Q: The target is an addiction module antidote protein from Elstera: MTAPYDPADYLTTPGRIQALLEVSFEEEDAETNGYLVVGALNAIVRKRGVAEVAAAAGLNPTGLYKMLSPGRQPSIATVLRVMRALGYRLAPIRLGEAEDGAEHSQSDNDG

The starting nanobody, numbered sequentially along its chain, is: EVKLVESGGGLVQPGGSLRLSCAASGSTFFLFALGWYRQTPGKQRDLVADIRRNGSLNYGDSVKGRFTISRDNTKNTVYLQMNSLKPEDTAVYYCYGLTFDLDSYWGQGTQVTVSS

Here is the predicted structure of the unmutated complex.
Amino acid sequence: MTAPYDPADYLTTPGRIQALLEVSFEEEDAETNGYLVVGALNAIVRKRGVAEVAAAAGLNPTGLYKMLSPGRQPSIATVLRVMRALGYRLAPIRLGEAEDGAEHSQSDNDG
Amino acid sequence: EVKLVESGGGLVQPGGSLRLSCAASGSTFFLFALGWYRQTPGKQRDLVADIRRNGSLNYGDSVKGRFTISRDNTKNTVYLQMNSLKPEDTAVYYCYGLTFDLDSYWGQGTQVTVSS
Repeated sequence: MTAPYDPADYLTTPGRIQALLEVSFEEEDAETNGYLVVGALNAIVRKRGVAEVAAAAGLNPTGLYKMLSPGRQPSIATVLRVMRALGYRLAPIRLGEAEDGAEHSQSDNDG
Repeated sequence: EVKLVESGGGLVQPGGSLRLSCAASGSTFFLFALGWYRQTPGKQRDLVADIRRNGSLNYGDSVKGRFTISRDNTKNTVYLQMNSLKPEDTAVYYCYGLTFDLDSYWGQGTQVTVSS
């Protein structure tokens, strides 16, 4: 009768897909070990279709499925192929030179 | 595995205020969003508010301007300040968490009753 929030419905717009990816890369550090990005890619690839994304990335579908499994750390080459297949390319964003004294405030703007 | 424990519900008069808290424990480093839904009997759960790991906020339309979500320095405890409460805000309030791989977690719920 009542239905809880369905987590799969989060990926209903390109803006939400982009936000999940952006936050995953932004929030990675030495302790998260790439697991945030892999989790986001896993969810997006499963929503889009593993076979479709694998074909676009030039990867074997079974291999892609395994590489994005919880606890795995795919190669940077794999991440770049998958991001390109999803319509993204990676670019570095320079951190502020005064990062040592930077505020903890979150902002949508960065350099 | 994320566990969510909410507290702070109760009975309050119309126009009053209440503050809810939700503490997350377990594998919390994987949380993308943490916040609240509410449910009245016979209806679906509705988004009240959430906060994403990077600090961005999201509010349901019926609570904008009256409710404020915030969090502590650990990012594992979130607070919902509810002001100008109306009888229509009467509901069970559930803490919810969403991981980066989009698994969801729910608390047990806390009753908020707005009645004279």

A: Every structure and change in binding here is a computed estimate, plausible but unmeasured.

Q: Would Ser104Asp make the binder better?

A: Probably, yes: predicted binding improves. This CDR3 position rests against the target's Pro7 with either side chain. Elsewhere, the binder's Tyr37 and Asp50 gain hydrogen bonds to the target's Tyr5 and Tyr10, so the benefit may be indirect. The edit is kept.

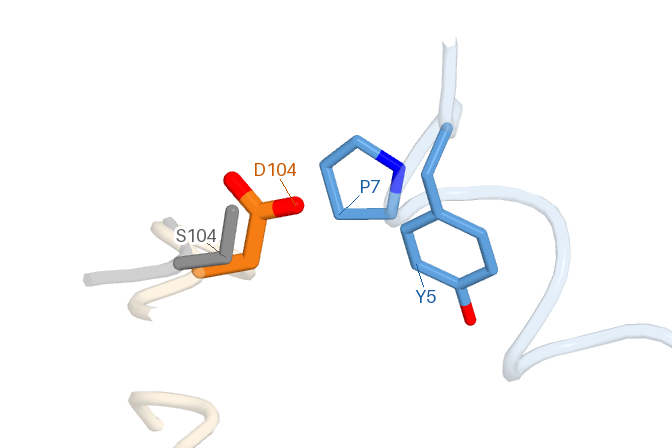
Ser104Asp beside target Tyr5 and Pro7, with the old side chain gray, the new one orange and target residues blue. In every panel, a dashed line is a polar contact in that particular model; the text follows the consensus of the predictions, so the two can differ.

Q: Can I order Asn58Thr + Leu98Val without worrying about losing binding?

A: No, binding likely drops against the best design so far. Asn58 in CDR2 only grazes the target's Tyr10 and Arg16, while Leu98 in CDR3 leans on Tyr10. Neither replacement holds a contact, and the binder's Arg52 loses its hydrogen bond to Tyr10. Valine may be too short, but the two edits cannot be judged separately.

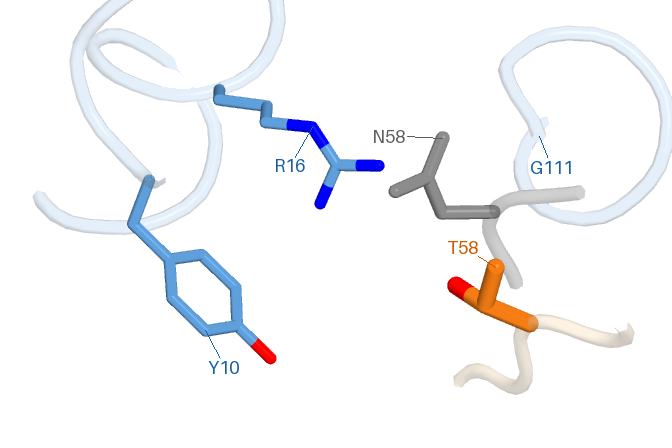
Asn58Thr with target Tyr10 and Arg16.

Q: Is predicted binding stronger or weaker with Phe32Met + Phe100Trp?

A: Much weaker. Phe32 in CDR1 covers the target's Tyr10, Ala19, Leu20 and Val23, and Phe100 in CDR3 meets Leu20, Val23, Ser24 and Leu36. The mutant cannot be placed reliably on the target. This largely hydrophobic patch may favor the shape of phenylalanine, though either edit could be responsible.

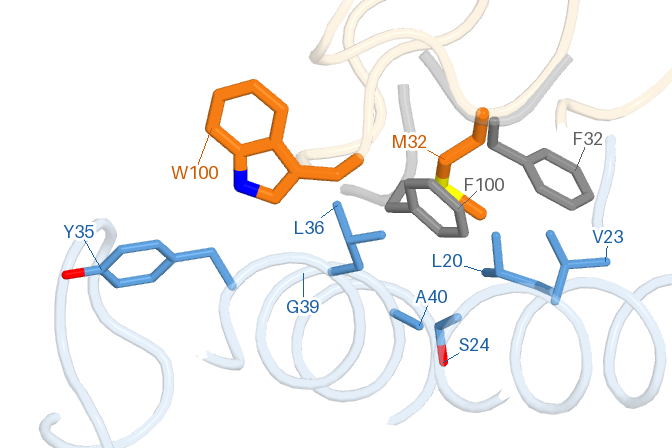
Phe32Met + Phe100Trp laid onto the earlier design's pose, near target Leu20, Val23, Ser24 and Leu36.

Q: For binding, is Phe29Tyr + Asp50Gly an upgrade or a downgrade?

A: A predicted downgrade. Phe29 in CDR1 lies against the target's Glu31 and Thr32, whereas tyrosine only brushes Thr32 and Leu36. In CDR2, glycine gives up Asp50's hydrogen bond to the target's Tyr10. The binder also shifts position, and either change could contribute.

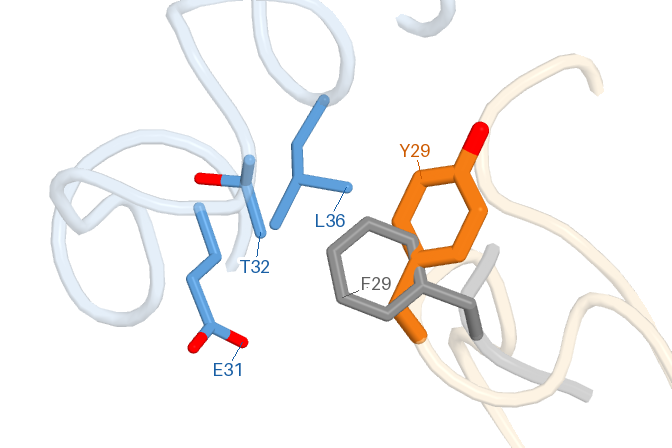
Phe29Tyr with target Glu31, Thr32 and Leu36.

Q: Before I put Arg53Lys on the order sheet, does it hurt binding?

A: No, it is predicted to be essentially neutral. Arg53 in CDR2 forms a salt bridge with the target's Glu27 and touches Leu36. Lysine stays positive and beside Glu27, but loses both the bridge and the Leu36 contact, suggesting neither is essential. Arginine stays.

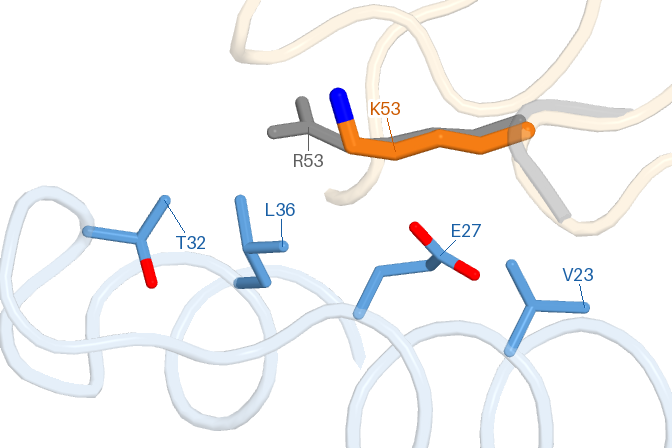
Arg53Lys with target Glu27 and Leu36.

Q: Is the Phe30Leu mutant worth pursuing for binding?

A: No, it is expected to bind worse. Phe30 in CDR1 sits against the target's Tyr35 and Leu36, while leucine just skims Leu36. A broad aromatic ring probably covers this stretch of helix better.

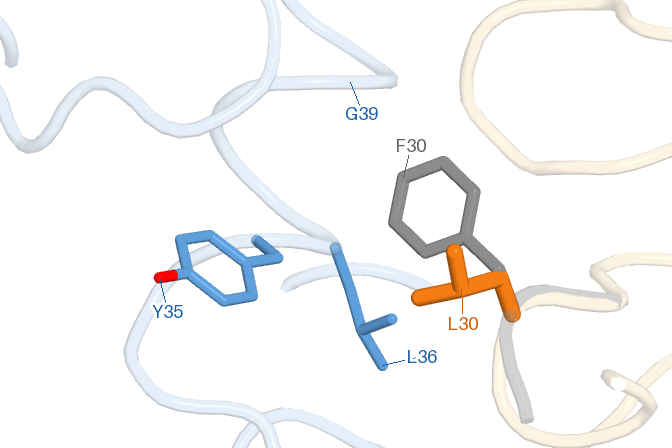
Phe30Leu with target Tyr35, Leu36 and Gly39.

Q: Would Arg52Ser make the binder better?

A: Probably not; predicted binding looks far worse. Arg52 in CDR2 hydrogen-bonds to the target's Tyr10, and with serine no dependable complex emerges. Serine removes both the polar tip and most of the side chain's length, and either loss might matter.

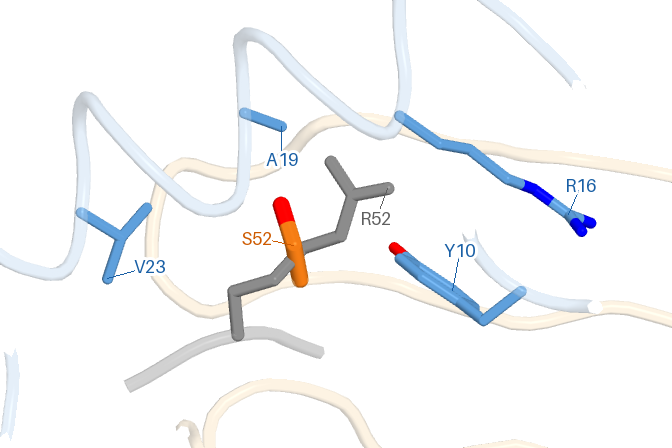
Arg52Ser with target Tyr10, Arg16, Ala19 and Val23.

Q: Can I order Arg52Val + Asn54Thr without risking binding?

A: No, binding likely drops sharply. Valine loses the bond to the target's Tyr10 and hardly reaches Val23. Nearby in CDR2, Asn54 touches the target's Val23, Glu26 and Glu27 and hydrogen-bonds to Glu26, but threonine retains only Val23. Both replacements may lack reach, though their effects are entangled.

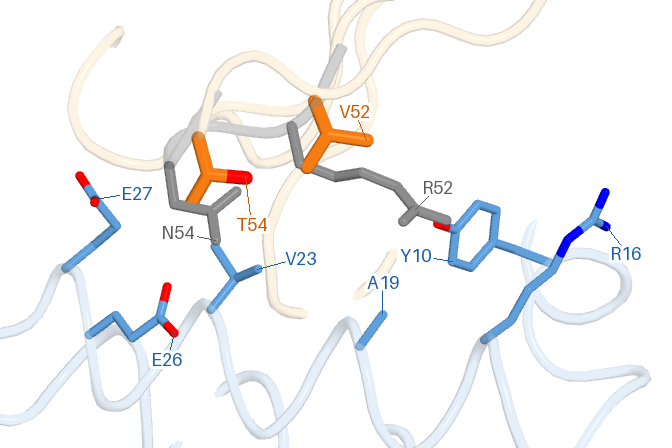
Arg52Val + Asn54Thr with target Tyr10, Val23, Glu26 and Glu27.

Q: Stronger or weaker: what is the prediction for Ala33Leu + Leu102Ile?

A: Stronger. In CDR1, leucine settles against the target's Tyr10, which alanine scarcely reaches. In CDR3, isoleucine keeps the target's Pro7, Leu11 and Ala43 and trades Ala8 for Leu20. The binder's Asp50 and Arg52 lose their hydrogen bonds to Tyr10, so better hydrophobic packing may more than compensate. Both edits are kept, with neither individually credited.

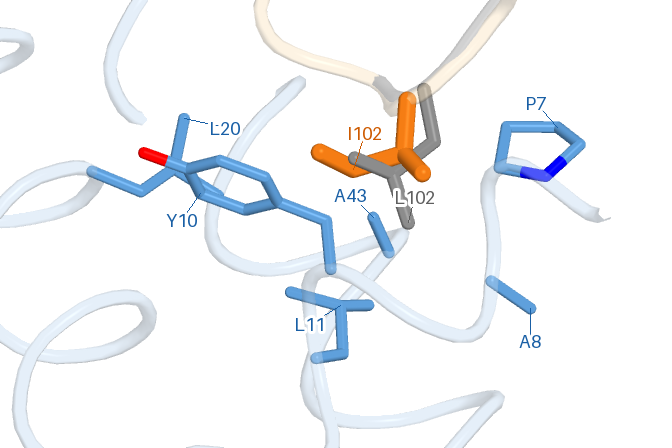
Leu102Ile with target Pro7, Ala8, Leu11, Leu20 and Ala43.

Q: Is Phe100Arg an upgrade or a downgrade for binding?

A: A large predicted downgrade. Phe100 nestles among the target's Leu20, Val23, Ser24 and Leu36, and the arginine mutant has no convincing binding position. Burying a charge in such nonpolar surroundings is probably costly.

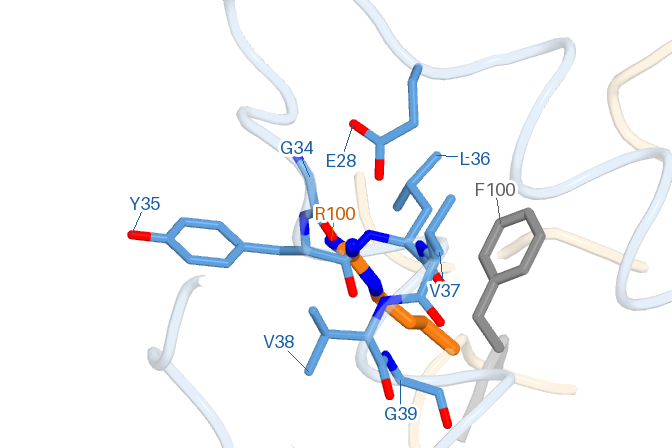
Phe100Arg laid onto the earlier design's pose, near target Tyr35, Leu36 and Gly39.

Q: Before I order Phe30Trp, does it hurt binding?

A: No, the modelled effect is about neutral. Phe30 now touches only the target's Leu36, and tryptophan adds Tyr35 without a clear benefit. Given the leucine result, this position seems to prefer an aromatic ring and tolerate a larger one. Phenylalanine stays.

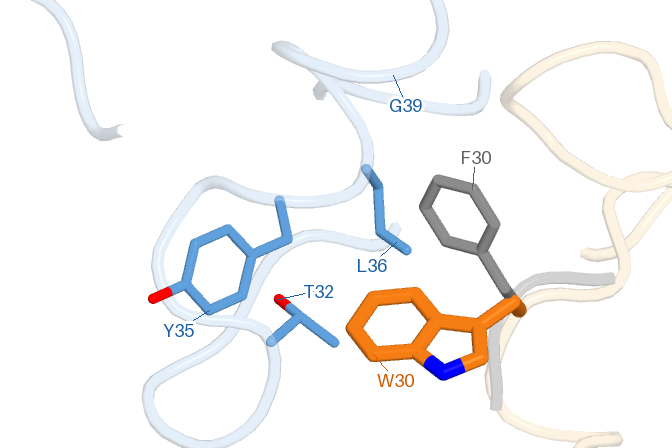
Phe30Trp with target Tyr35 and Leu36.

Q: Is Arg52Leu worth pursuing for binding?

A: Yes, it is predicted to bind better. In the best design so far, Arg52 has already lost its hydrogen bond and only brushes the target's Tyr10 and Ala19. Leucine lightly touches those and Val23. Such faint contacts explain little, but leucine may shed an unhelpful charge while keeping bulk that serine and valine lack. Those mutants came from an earlier design, so the comparison is loose. The edit is kept.

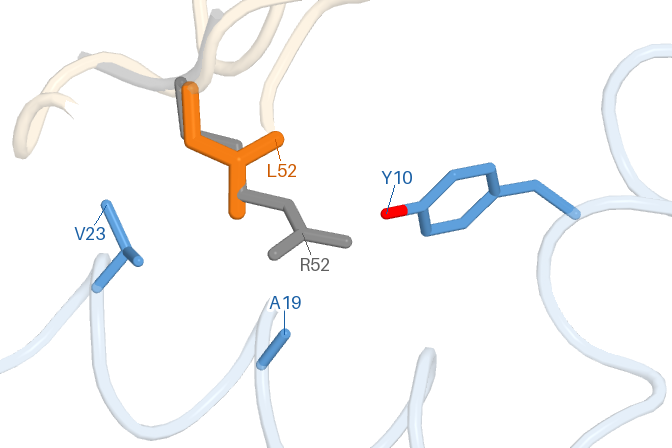
Arg52Leu with target Tyr10, Ala19 and Val23.

Q: Would Leu98Phe make the binder better?

A: Probably not; the prediction is far worse. Leu98 fits against the target's Tyr10, and with phenylalanine the complex becomes uncertain. The rigid ring may crowd a space suited to leucine.

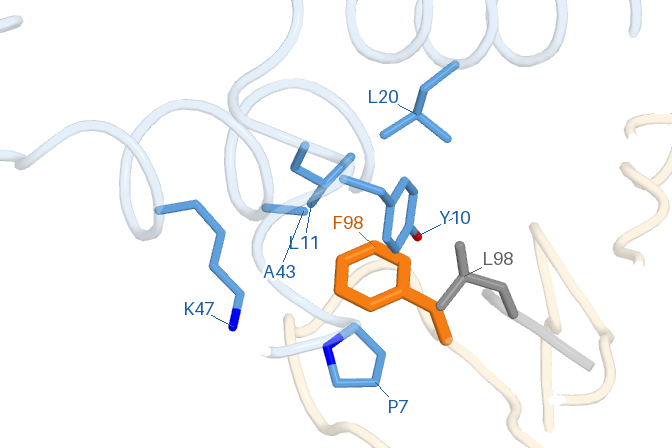
Leu98Phe with target Pro7, Tyr10, Leu11 and Leu20.

Q: Can I order Asp101Asn without worrying about losing binding?

A: Yes, predicted binding holds steady. Both side chains at this CDR3 position touch the target's Gly39. Asparagine adds hydrogen bonds to the target's Asn42 and Arg46, but gives up a negative charge near that arginine, which may offset them. Aspartate stays.

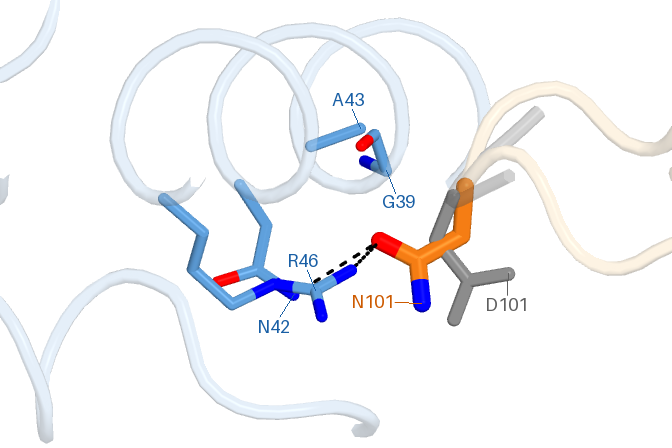
Asp101Asn with target Gly39, Asn42 and Arg46.

Q: Pick the word for Asn54Tyr's predicted binding: stronger or weaker?

A: Weaker, by a wide margin. Like asparagine, tyrosine touches the target's Val23 and hydrogen-bonds to Glu26, and it also rests against that glutamate. The contacts do not explain the drop.

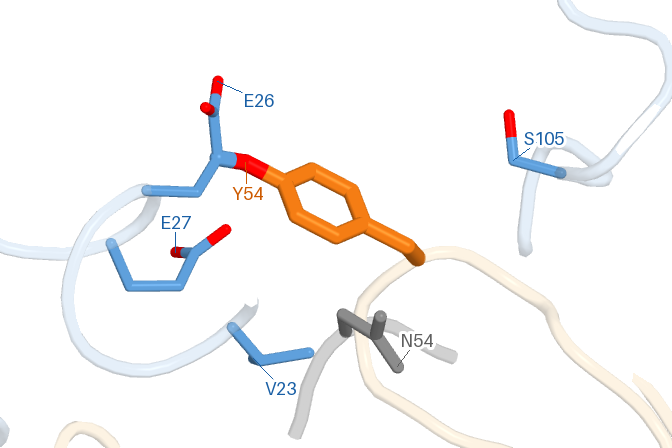
Asn54Tyr with target Val23, Glu26 and Glu27.

Q: For binding, is Arg53Lys + Ile102Ala an upgrade or a downgrade?

A: A steep downgrade in the predictions. Lysine again loses the salt bridge to the target's Glu27. Ile102 fills the space among the target's Pro7, Leu11, Leu20 and Ala43, whereas alanine only grazes Leu11 and Ala43, and the binder shifts. Since Arg53Lys alone is about neutral in an earlier design, the gap left by alanine is the likelier cause.

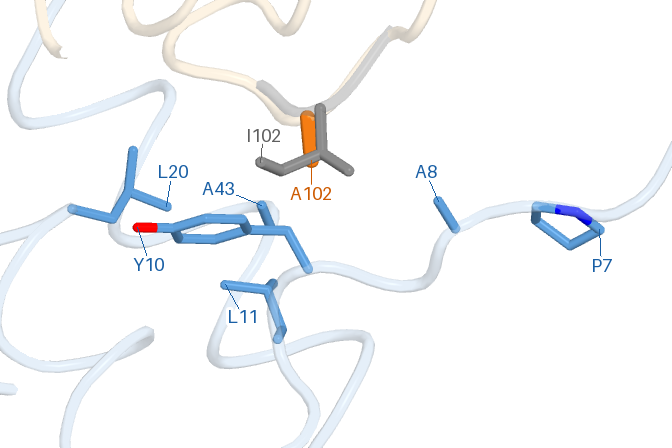
Ile102Ala with target Pro7, Leu11, Leu20 and Ala43.

Q: Before Ile102Leu goes on the order sheet, does it hurt binding?

A: Yes, predicted binding suffers badly. Restoring leucine keeps the target's Pro7, Leu11 and Ala43 but loses Leu20. The backbone hydrogen bond between the binder's Phe100 and the target's Ala40 also disappears. The two side chains are isomers, so isoleucine's branching seems to matter, perhaps by helping seat the loop.

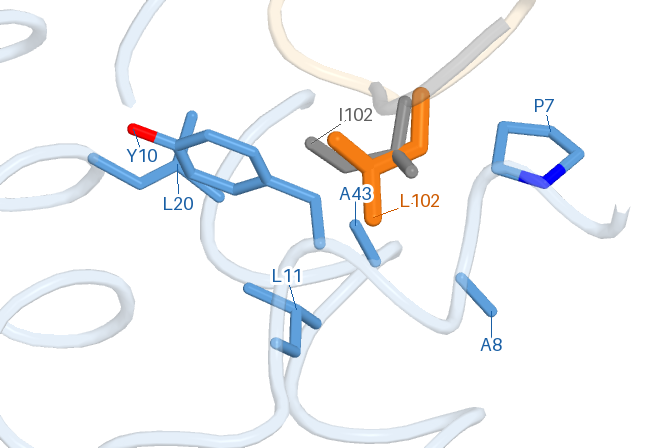
Ile102Leu with target Pro7, Leu11, Leu20 and Ala43.

Q: Is the Phe32Leu mutant worth pursuing?

A: No, it is expected to bind far worse. Leucine still meets the target's Tyr10, Leu20 and Val23, but loses Ala19. Hydrophobicity alone seems insufficient, and the flat ring probably fills this site more completely.

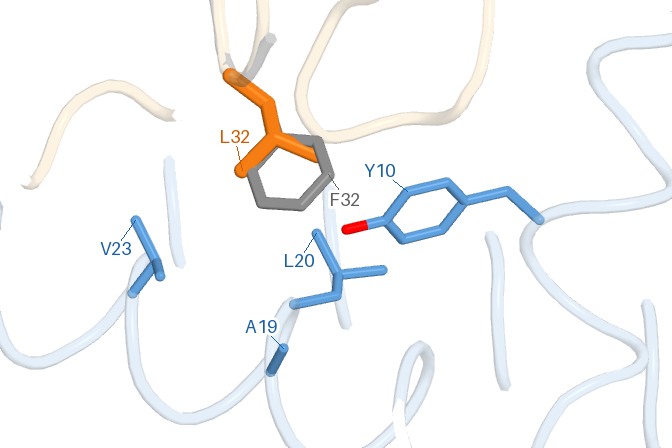
Phe32Leu with target Tyr10, Ala19, Leu20 and Val23.

Q: Would Tyr96Asp make the binder better?

A: Probably not; predicted binding looks much worse. Tyr96, at the base of CDR3, lightly touches the target's Pro4 and Pro7, and aspartate holds no contact. That small loss hardly explains the result, so the ring may also support the nanobody's own structure.

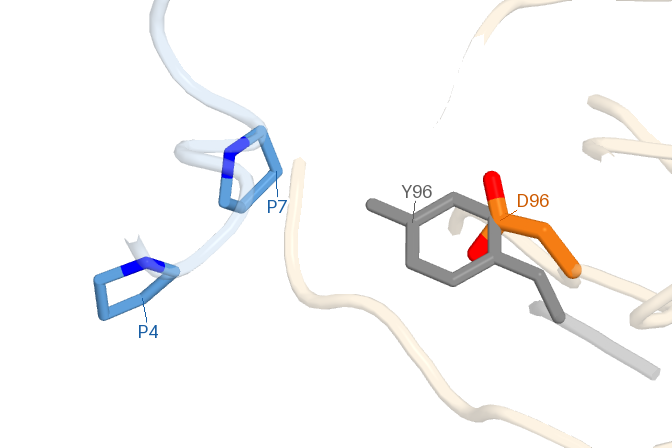
Tyr96Asp with target Pro4 and Pro7.

Q: Which design comes out best overall?

A: The one carrying Ala33Leu + Arg52Leu + Leu102Ile + Ser104Asp. It is predicted to bind far better than the start, with a confidently modelled interface.

Its sequence is: EVKLVESGGGLVQPGGSLRLSCAASGSTFFLFLLGWYRQTPGKQRDLVADILRNGSLNYGDSVKGRFTISRDNTKNTVYLQMNSLKPEDTAVYYCYGLTFDIDDYWGQGTQVTVSS

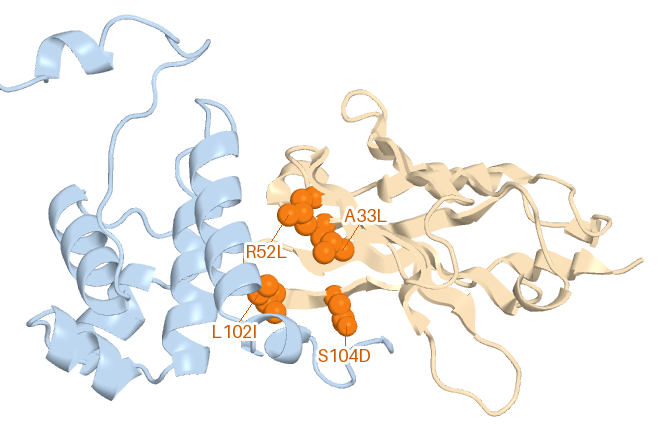
The whole final complex, with the target pale blue, the binder pale orange and side chains that differ from the start as orange spheres.

Q: What does this target want from a binder?

A: The predictions favor closely fitted hydrophobic side chains against its helices. The binder's Phe32 and Phe100 cover the patch around the target's Leu20 and Val23, while Ile102 fits among Pro7, Leu11, Leu20 and Ala43. The binder's Leu33 and Leu98 lie against the target's Tyr10, with Leu52 favored nearby. Binder position 30 prefers an aromatic ring beside the target's Leu36, and Tyr96 is worth keeping despite its light contact.

Among the binder's polar residues, the predictions favor Asn54 beside the target's Glu26 and Asp104 beside Pro7. Position 53 accepts arginine or lysine, and 101 aspartate or asparagine. Extra hydrogen bonds do not by themselves promise a gain.

The predictions argue against a charge at binder positions 96 or 100, very small side chains at 52 or 102, and aromatic rings at 54 or 98. Even leucine in place of Phe32 or Ile102 is costly, so shape appears to matter as much as hydrophobicity.